# Antibody design review: the Olee1-like protein of Betula pendula

Target, the Olee1-like protein: ESRFFVEGKVYCDNCRTQFVTKLSTYMKGAKVSLECRNREGGTLIYSSDSETDKSGTYRIPVDGDHEEEICEIALKKSSDPDCSEVSKDPFLKKSARISLTKNNGISTPVRLANPLGFMKKKPLPECAKALRELGMNPDDVIQ

Starting antibody Fv: VH: QVQLVQSGAEVKKPGASVKVSCKASGYTYTRELVHWVRQAPGQGLEWMGYIFTSSGGTKYNEKFRGKATMTSDTSASTAYMELSSLRSDDTAVYYCARTGIRRLELDYWGQGTTVTVSS VL: DIVMTQSPSTLSASVGDRVTITCKASQDIFRQLAWYQQKPGKAPKLLISDGDELESGVPSRFSGSGSGTEFTLTISSLQPDDFATYFCQQYFYLLITFGQGTKLEIK

The two are predicted to dock like this:
Amino acid sequence: ESRFFVEGKVYCDNCRTQFVTKLSTYMKGAKVSLECRNREGGTLIYSSDSETDKSGTYRIPVDGDHEEEICEIALKKSSDPDCSEVSKDPFLKKSARISLTKNNGISTPVRLANPLGFMKKKPLPECAKALRELGMNPDDVIQ
Amino acid sequence: QVQLVQSGAEVKKPGASVKVSCKASGYTYTRELVHWVRQAPGQGLEWMGYIFTSSGGTKYNEKFRGKATMTSDTSASTAYMELSSLRSDDTAVYYCARTGIRRLELDYWGQGTTVTVSS
Amino acid sequence: DIVMTQSPSTLSASVGDRVTITCKASQDIFRQLAWYQQKPGKAPKLLISDGDELESGVPSRFSGSGSGTEFTLTISSLQPDDFATYFCQQYFYLLITFGQGTKLEIK
Repeated sequence: ESRFFVEGKVYCDNCRTQFVTKLSTYMKGAKVSLECRNREGGTLIYSSDSETDKSGTYRIPVDGDHEEEICEIALKKSSDPDCSEVSKDPFLKKSARISLTKNNGISTPVRLANPLGFMKKKPLPECAKALRELGMNPDDVIQ
Repeated sequence: QVQLVQSGAEVKKPGASVKVSCKASGYTYTRELVHWVRQAPGQGLEWMGYIFTSSGGTKYNEKFRGKATMTSDTSASTAYMELSSLRSDDTAVYYCARTGIRRLELDYWGQGTTVTVSS
Repeated sequence: DIVMTQSPSTLSASVGDRVTITCKASQDIFRQLAWYQQKPGKAPKLLISDGDELESGVPSRFSGSGSGTEFTLTISSLQPDDFATYFCQQYFYLLITFGQGTKLEIK
């Protein structure tokens, strides 16, 4: 009898880098969905919605073993209208894949997904310095 | 499909410099990071820095600042790493490796370039 | 900086053994960890991404597990081709950090 807990964080991508930086802020009240689809046709088999708490963390209880499915956490709705953009670039990860099976060697029922972020409309003024510290030019971030 | 082909082995004397090339092919060249990784004989992997090949922006491991200079030639799809003022402890295999768009694991590696510094 | 600590540094094992290599991160890196195999004279080869996603062409006897700060690489039934050095690598930040490596030797 399998019962899992999927946990993860949603952040505001204040510098539009598509990864967590020191200027990223975790978002309370962001809506996400766990979606599991079969491998052949991509048919939605399992779905569960959730919302982040004050620390930016969501936790989704999941019943059953989903070994034969591809499960992902997807962003649904931002809690901040100034930080609500989701990238349309097909090569960027917009969802966090998560393995929900006991047959993968993971004994704990808690499965931590990679963080997902909404992009800020306008980068914070502090981003220029933060990007330079990473060796990035403005052209290296998502427009 | 993407391949990184590095220049051949080099034998140098102390005080010389060496420039290692890393040519990308497979025509999936986009905005990307090329990393340089050093491995001294019998040692682990040591990150030296990266370069954004489209913009030329760089970040160095502070250990290699002033020792290594990374550049790129976008028209030739080639990244370069130059080591100056070579010492015997610069003897190592130097790898280039690439990350794709925001996938930050190093999924494409060059074959390595052995640089030997001896008198 | 995120420090990655691998254990053990050297592991002796026989063909057919189950082996486990551990990598610990100095802070939560979620699942942003890769495992590499390196044979003498060769470049490292990516085995596993995101802690447990097997790369195409990697034998199913390899598996990864963990999240947060503790990760393991397991080889369920060791084959002669698996004697190599294994590295973990975090990619939570652009500044790459490798574990020091684990040399897997034939007993």

All structures and all effects of sequence changes described here were predicted by computation, not measured.

## CDR-H2 and the light-chain flank

Relative to the starting design, heavy F52Y with heavy S55T (numbered sequentially along each chain) made the predicted interaction weaker. Heavy Phe52 had rested against target Gly135, Met136 and Asp140, and tyrosine stayed on that stretch, hydrogen bonding to Asp140. Heavy Thr55 gave up serine's hydrogen bonds to target Asn137 and Asp140 for one to the Gly135 backbone. The rearranged polar contacts may have fitted less well, but neither change was tested alone.

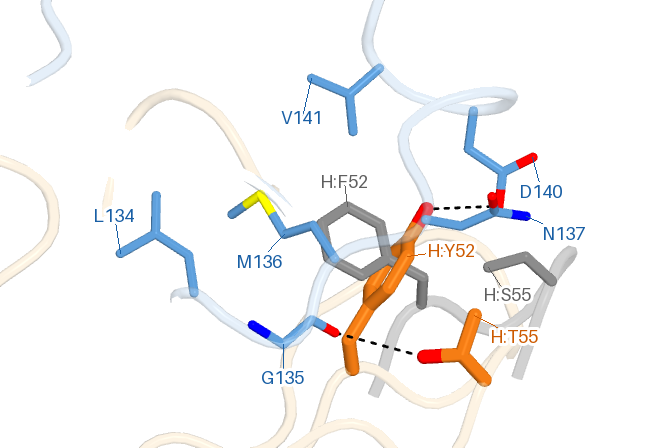
Heavy F52Y and S55T near target Gly135, Met136, Asn137 and Asp140, with old side chains gray, new ones orange and target residues blue. Here and below, any dashes link polar atoms that lie close in one sampled model; the text counts only contacts that most of the models share.

Once light R31A was introduced, the modelled interaction persisted much as before, and the starting design remained the incumbent. Alanine lost arginine's packing against target Ile98 and Ala113 but kept the hydrogen bond to Asn114, which came from the binder's backbone. The pose shifted and salt bridges formed elsewhere, possibly offsetting the loss.

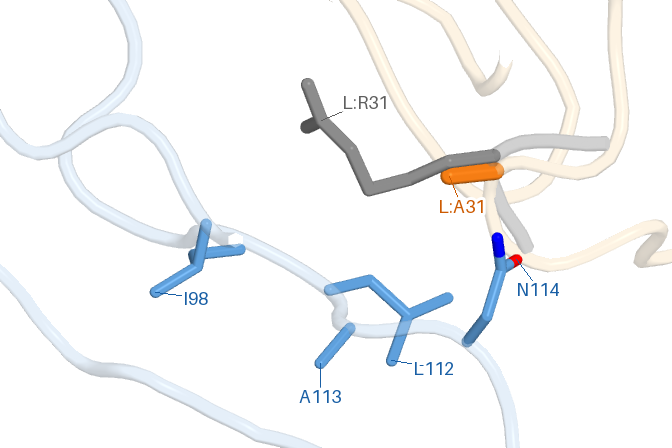
Light R31A beside target Ile98, Leu112, Ala113 and Asn114.

The next variant combined heavy S54H with light D52H and E53W, which worsened predicted binding. The original residues had only grazed the target. Heavy His54 now lay against target Asp139, light His52 against Arg97 and Ser99, and light Trp53 against Arg97. Removing acidic side chains near a target arginine may have cost more than the rings supplied, though their separate effects were unresolved.

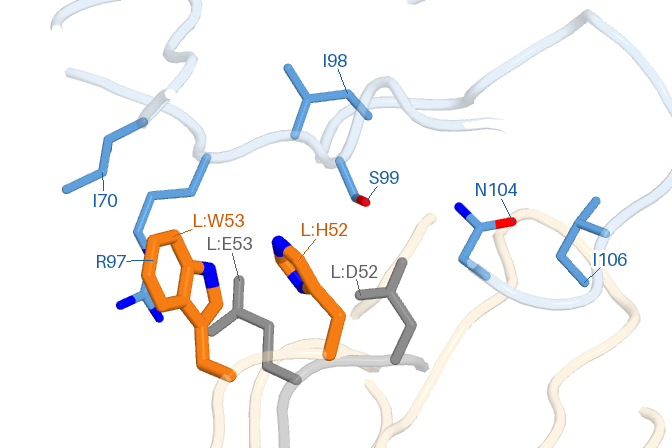
Light D52H and E53W near target Arg97, Ile98 and Ser99.

Compared with the incumbent, light E53N alone made the computed interaction weaker. Glutamate had scarcely reached target Arg97, whereas asparagine packed against it and formed a hydrogen bond. Those gains did not explain the result. A plausible inference was that negative charge mattered more here, close to target Lys93 and Arg97.

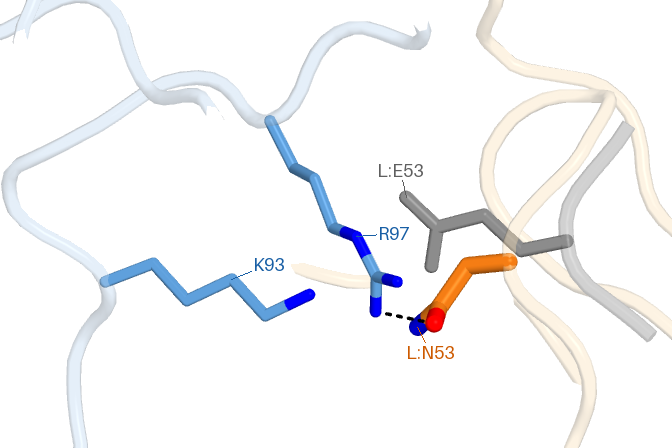
Light E53N with target Lys93 and Arg97.

## Around the target's Leu134 to Ile142 stretch

Once heavy Y50V was introduced, the predicted interaction weakened sharply. Heavy Tyr50 had hydrogen bonded to the backbone of target Leu134. Valine, short and without a hydroxyl, made no lasting contact, and light Leu94 also lost its packing against target Phe19. This isolated change suggested that the tyrosine's reach and hydrogen bond helped seat the surrounding interface.

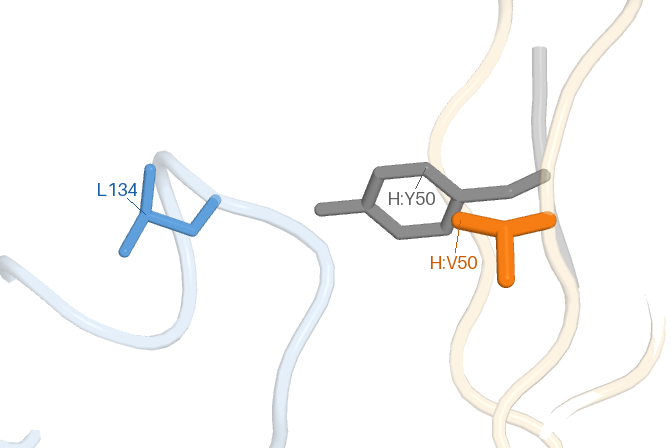
Heavy Y50V beside target Leu134.

Heavy G57L, heavy I101M and light Y93M came together in a variant that worsened modelled binding. Heavy Leu57 covered target Gly135, Met136 and Asn137, where glycine had made little contact. Heavy Met101 met target Phe91 as isoleucine had, and light Met93 extended a marginal contact with target Val20 into packing against Val20 and Thr21. The pose shifted, however, and heavy Phe52 left target Gly135 and Met136. The new leucine may have crowded it out, but no variant isolated that effect.

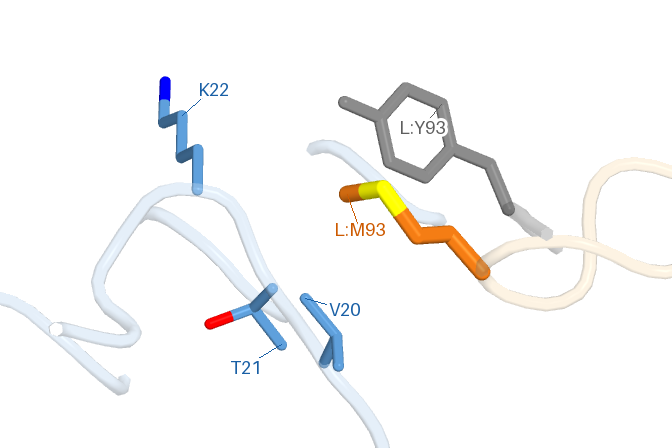
Light Y93M beside target Val20, Thr21 and Lys22.

Against the incumbent, heavy F52Y with light R31Q made the predicted interaction weaker. Heavy Tyr52 again hydrogen bonded to target Asp140, while heavy Ser55 lost its own bond to that residue. Light Gln31 kept the backbone bond to target Asn114 but exchanged packing against Ile98 and Ala113 for a hydrogen bond to the Arg97 backbone. Both variants containing heavy Tyr52 had fared worse, casting suspicion on the added hydroxyl without proving it responsible.

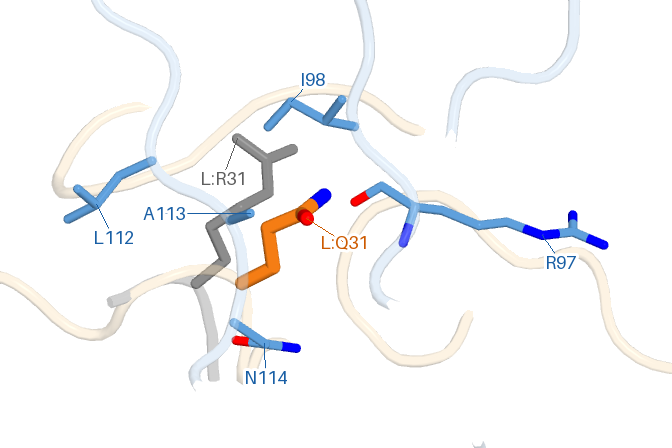
Light R31Q among target Arg97, Ile98, Ala113 and Asn114.

With heavy R31K, heavy F52S and light L94R in place, the computed interaction stayed about the same. Heavy Lys31, like arginine, merely brushed target Asp140. Heavy Ser52 surrendered the ring's packing, and light Arg94 kept leucine's contacts with target Phe19 and Met136 but not Leu134. Meanwhile heavy Ser54 hydrogen bonded to target Asn137, and heavy Ile101 and Arg102 reached target Val141. Gains and losses may have balanced, and the variant was not carried forward.

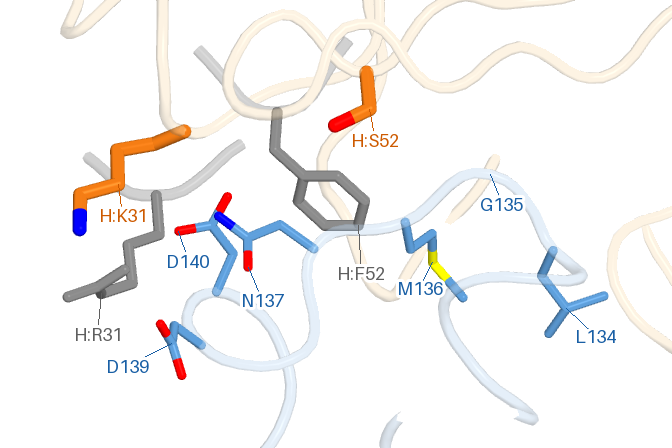
Heavy F52S and R31K near target Gly135, Met136, Asn137 and Asp140.

Next came heavy T58A, which left predicted binding essentially alone. Threonine and alanine both sat at the edge of contact with target Gly135, so the side chain probably contributed little. Some contacts changed elsewhere, but the incumbent stayed.

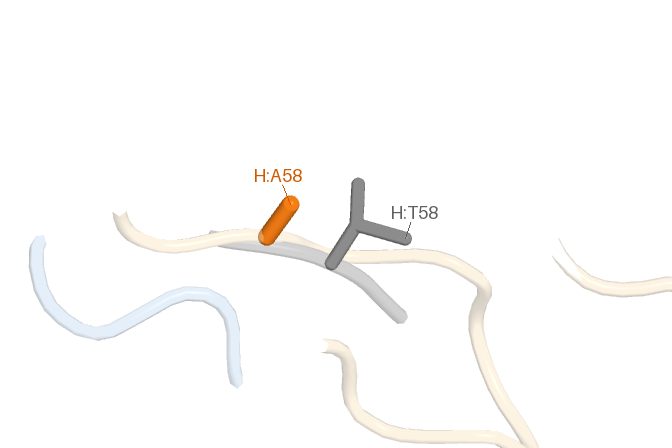
Heavy T58A, with no target residue close enough to be drawn.

Relative to the incumbent, heavy R31Y made the modelled interaction neither clearly stronger nor weaker. Tyrosine replaced a glancing contact with target Asp140 by packing against Ile142. The pose shifted, bringing heavy Arg102 to target Phe91, Lys94 and Gln143. These added contacts brought no evident benefit, and the change was not kept.

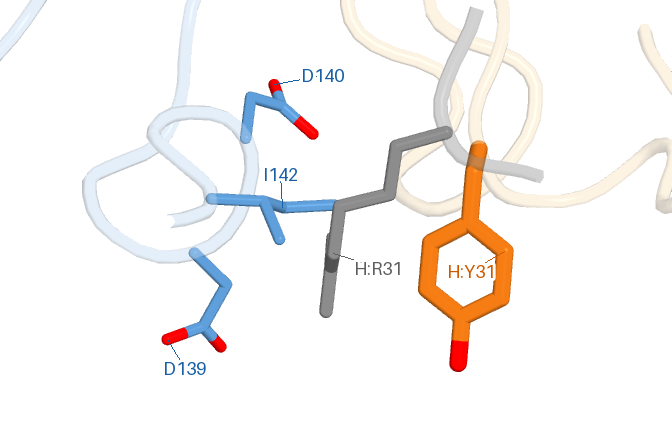
Heavy R31Y near target Asp139, Asp140 and Ile142.

## The CDR3 loops and their neighbours

Once light D28V and Y93W were introduced, the predicted interaction strengthened, and this variant became the incumbent. Light Val28 remained as marginal to target Leu112 as aspartate had been. Light Trp93 spread across target Val20, Thr21 and Lys22, where tyrosine had only skimmed Val20, and light Glu53 gained a salt bridge to target Lys93. The broad indole ring offered a likely explanation, although removing the charge at light position 28 could also have helped.

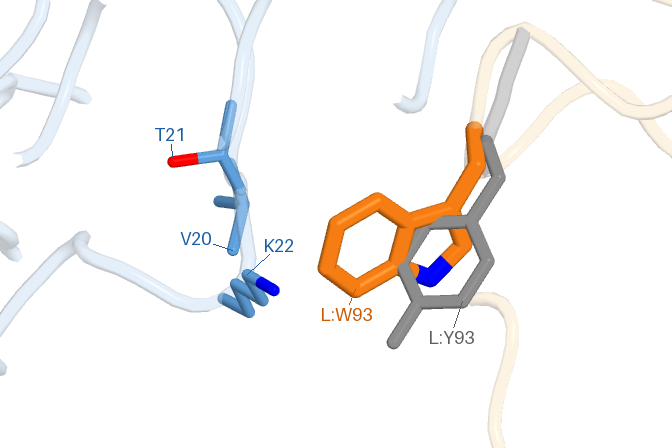
Light Y93W beside target Val20, Thr21 and Lys22.

The following variant carried heavy F52N with light E53D and W93D, which worsened computed binding. Heavy Asn52 replaced ring packing with hydrogen bonds to target Asp140 and the Gly135 backbone, while heavy Ser54 and Ser55 lost their bonds to Asp140. Light Asp53 lost both the salt bridge to target Lys93 and the packing against Arg97, suggesting that the charge needed glutamate's length. Light Asp93 retained none of tryptophan's contacts. Any of these losses could have contributed.

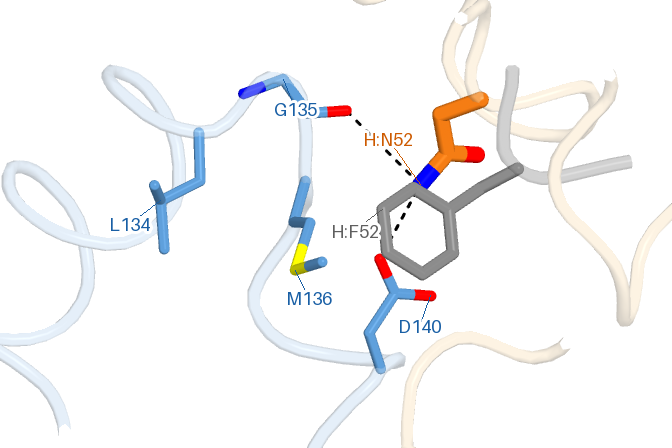
Heavy F52N with target Leu134, Gly135, Met136 and Asp140.

Compared with the incumbent, heavy G100Y with light Q32M and L94F made the predicted interaction slightly stronger, and all three changes were carried forward. Where glycine had made no stable contact, heavy Tyr100 hydrogen bonded to target Asp89 and lay against Phe91 and Leu92. Light Met32 added target Pro115 to glutamine's contact with Asn114. Light Phe94 reached target Phe19, Leu134 and Met136, whereas leucine in the incumbent had met only Phe19. Better coverage of nonpolar surface may have explained the small gain, which could not be assigned to any one change.

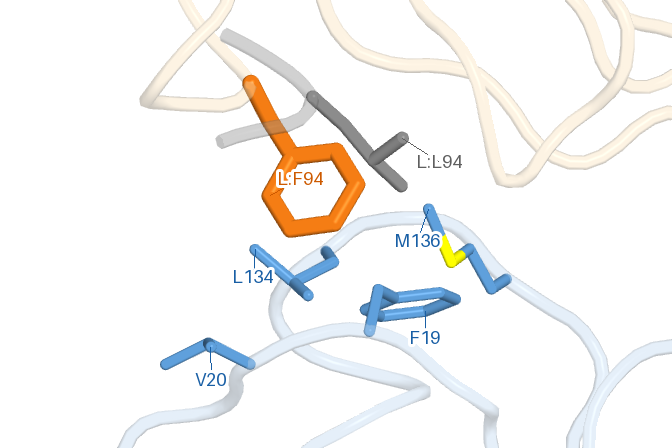
Light L94F among target Phe19, Val20, Leu134 and Met136.

Once heavy F52S was introduced alone, the modelled interaction strengthened, giving a new incumbent. By this stage heavy Phe52 had packed only against target Asp140, and serine made just faint contact there and with Gly135 to Asn137. The gains appeared elsewhere: heavy Ser54 hydrogen bonded to target Asn137, heavy Arg102 bonded to the target Asp140 backbone, and light Arg31 leaned on target Arg97. Removing the ring may have let nearby residues settle. The same change had earlier belonged to a neutral variant, so its benefit may have been masked there or have depended on the changes kept since.

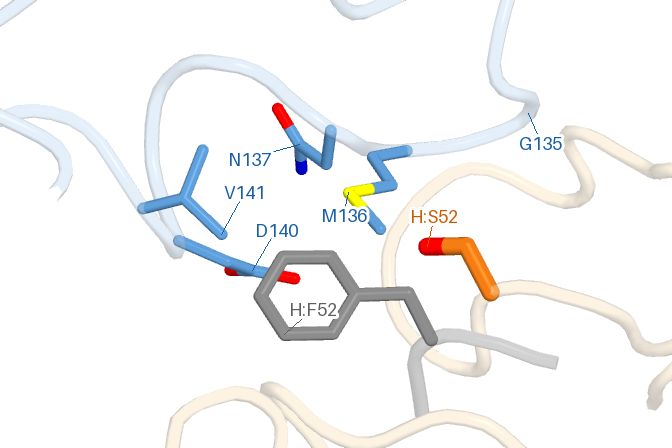
Heavy F52S near target Gly135, Met136, Asn137, Asp140 and Val141.

Then came heavy E32R, which worsened predicted binding. Neither glutamate nor arginine held a contact with the target, so the charge reversal presumably acted indirectly. Heavy Arg31, Ser54 and Lys59 lost contacts with target Asp140, Asn137 and Leu134 respectively, but others formed, and the contacts did not clearly explain the result.

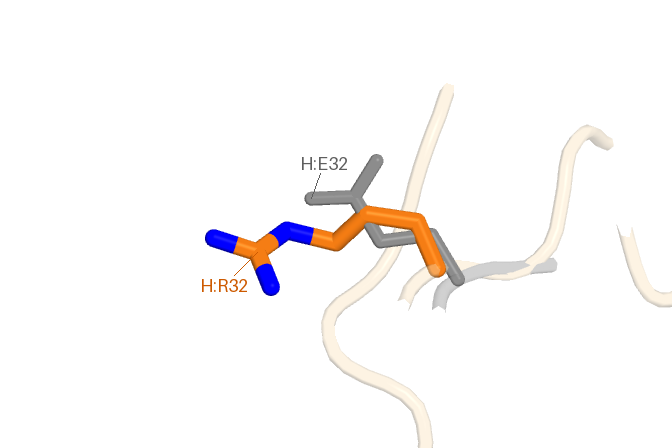
Heavy E32R, with no target residue near enough to be shown.

## The whole interface

The best design carried heavy F52S and G100Y with light D28V, Q32M, Y93W and L94F. It was predicted to bind far better than the start, with a confidently modelled interface.

Its sequence: VH: QVQLVQSGAEVKKPGASVKVSCKASGYTYTRELVHWVRQAPGQGLEWMGYISTSSGGTKYNEKFRGKATMTSDTSASTAYMELSSLRSDDTAVYYCARTYIRRLELDYWGQGTTVTVSS VL: DIVMTQSPSTLSASVGDRVTITCKASQVIFRMLAWYQQKPGKAPKLLISDGDELESGVPSRFSGSGSGTEFTLTISSLQPDDFATYFCQQYFWFLITFGQGTKLEIK

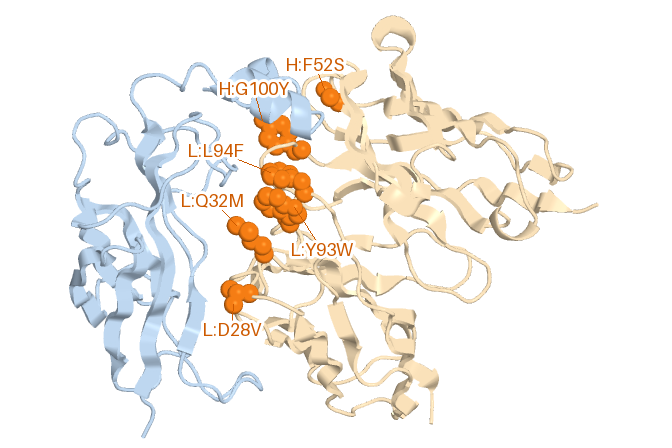
The whole final complex, with the target pale blue, the binder pale orange and side chains that differ from the start as orange spheres.

Along target Leu134 to Val141, the predictions favored tyrosine at heavy position 50, reaching the Leu134 backbone; replacing it with valine caused the largest setback. Beside it they favored small polar residues, with serine at heavy position 52 apparently leaving room, heavy Ser54 bonding to target Asn137 and Asp140, and heavy Ser55 resting against Asn137. Heavy Ile101 and Arg102 covered target Val141.

On the target's nonpolar patches, the favored design used aromatic side chains: heavy Tyr100 at target Phe91, light Phe94 at target Phe19, Leu134 and Met136, and the unvaried light Phe30 along target Leu112 to Pro115. Light Trp93 arrived with a predicted gain, but its packing was not among the final contacts, leaving its role less certain. At target Lys93, the predictions favored acidic partners with enough reach, namely light Asp50 and Glu53.

The predictions argued against neutralizing light Glu53 or reversing the charge of heavy Glu32. More tentatively, since these came in combinations, they disfavored shortening light Glu53, placing tyrosine or asparagine at heavy position 52, and adding bulk at heavy positions 54, 55 and 57. Extra contacts alone were a poor guide, as several variants gained them and were still predicted to bind less well.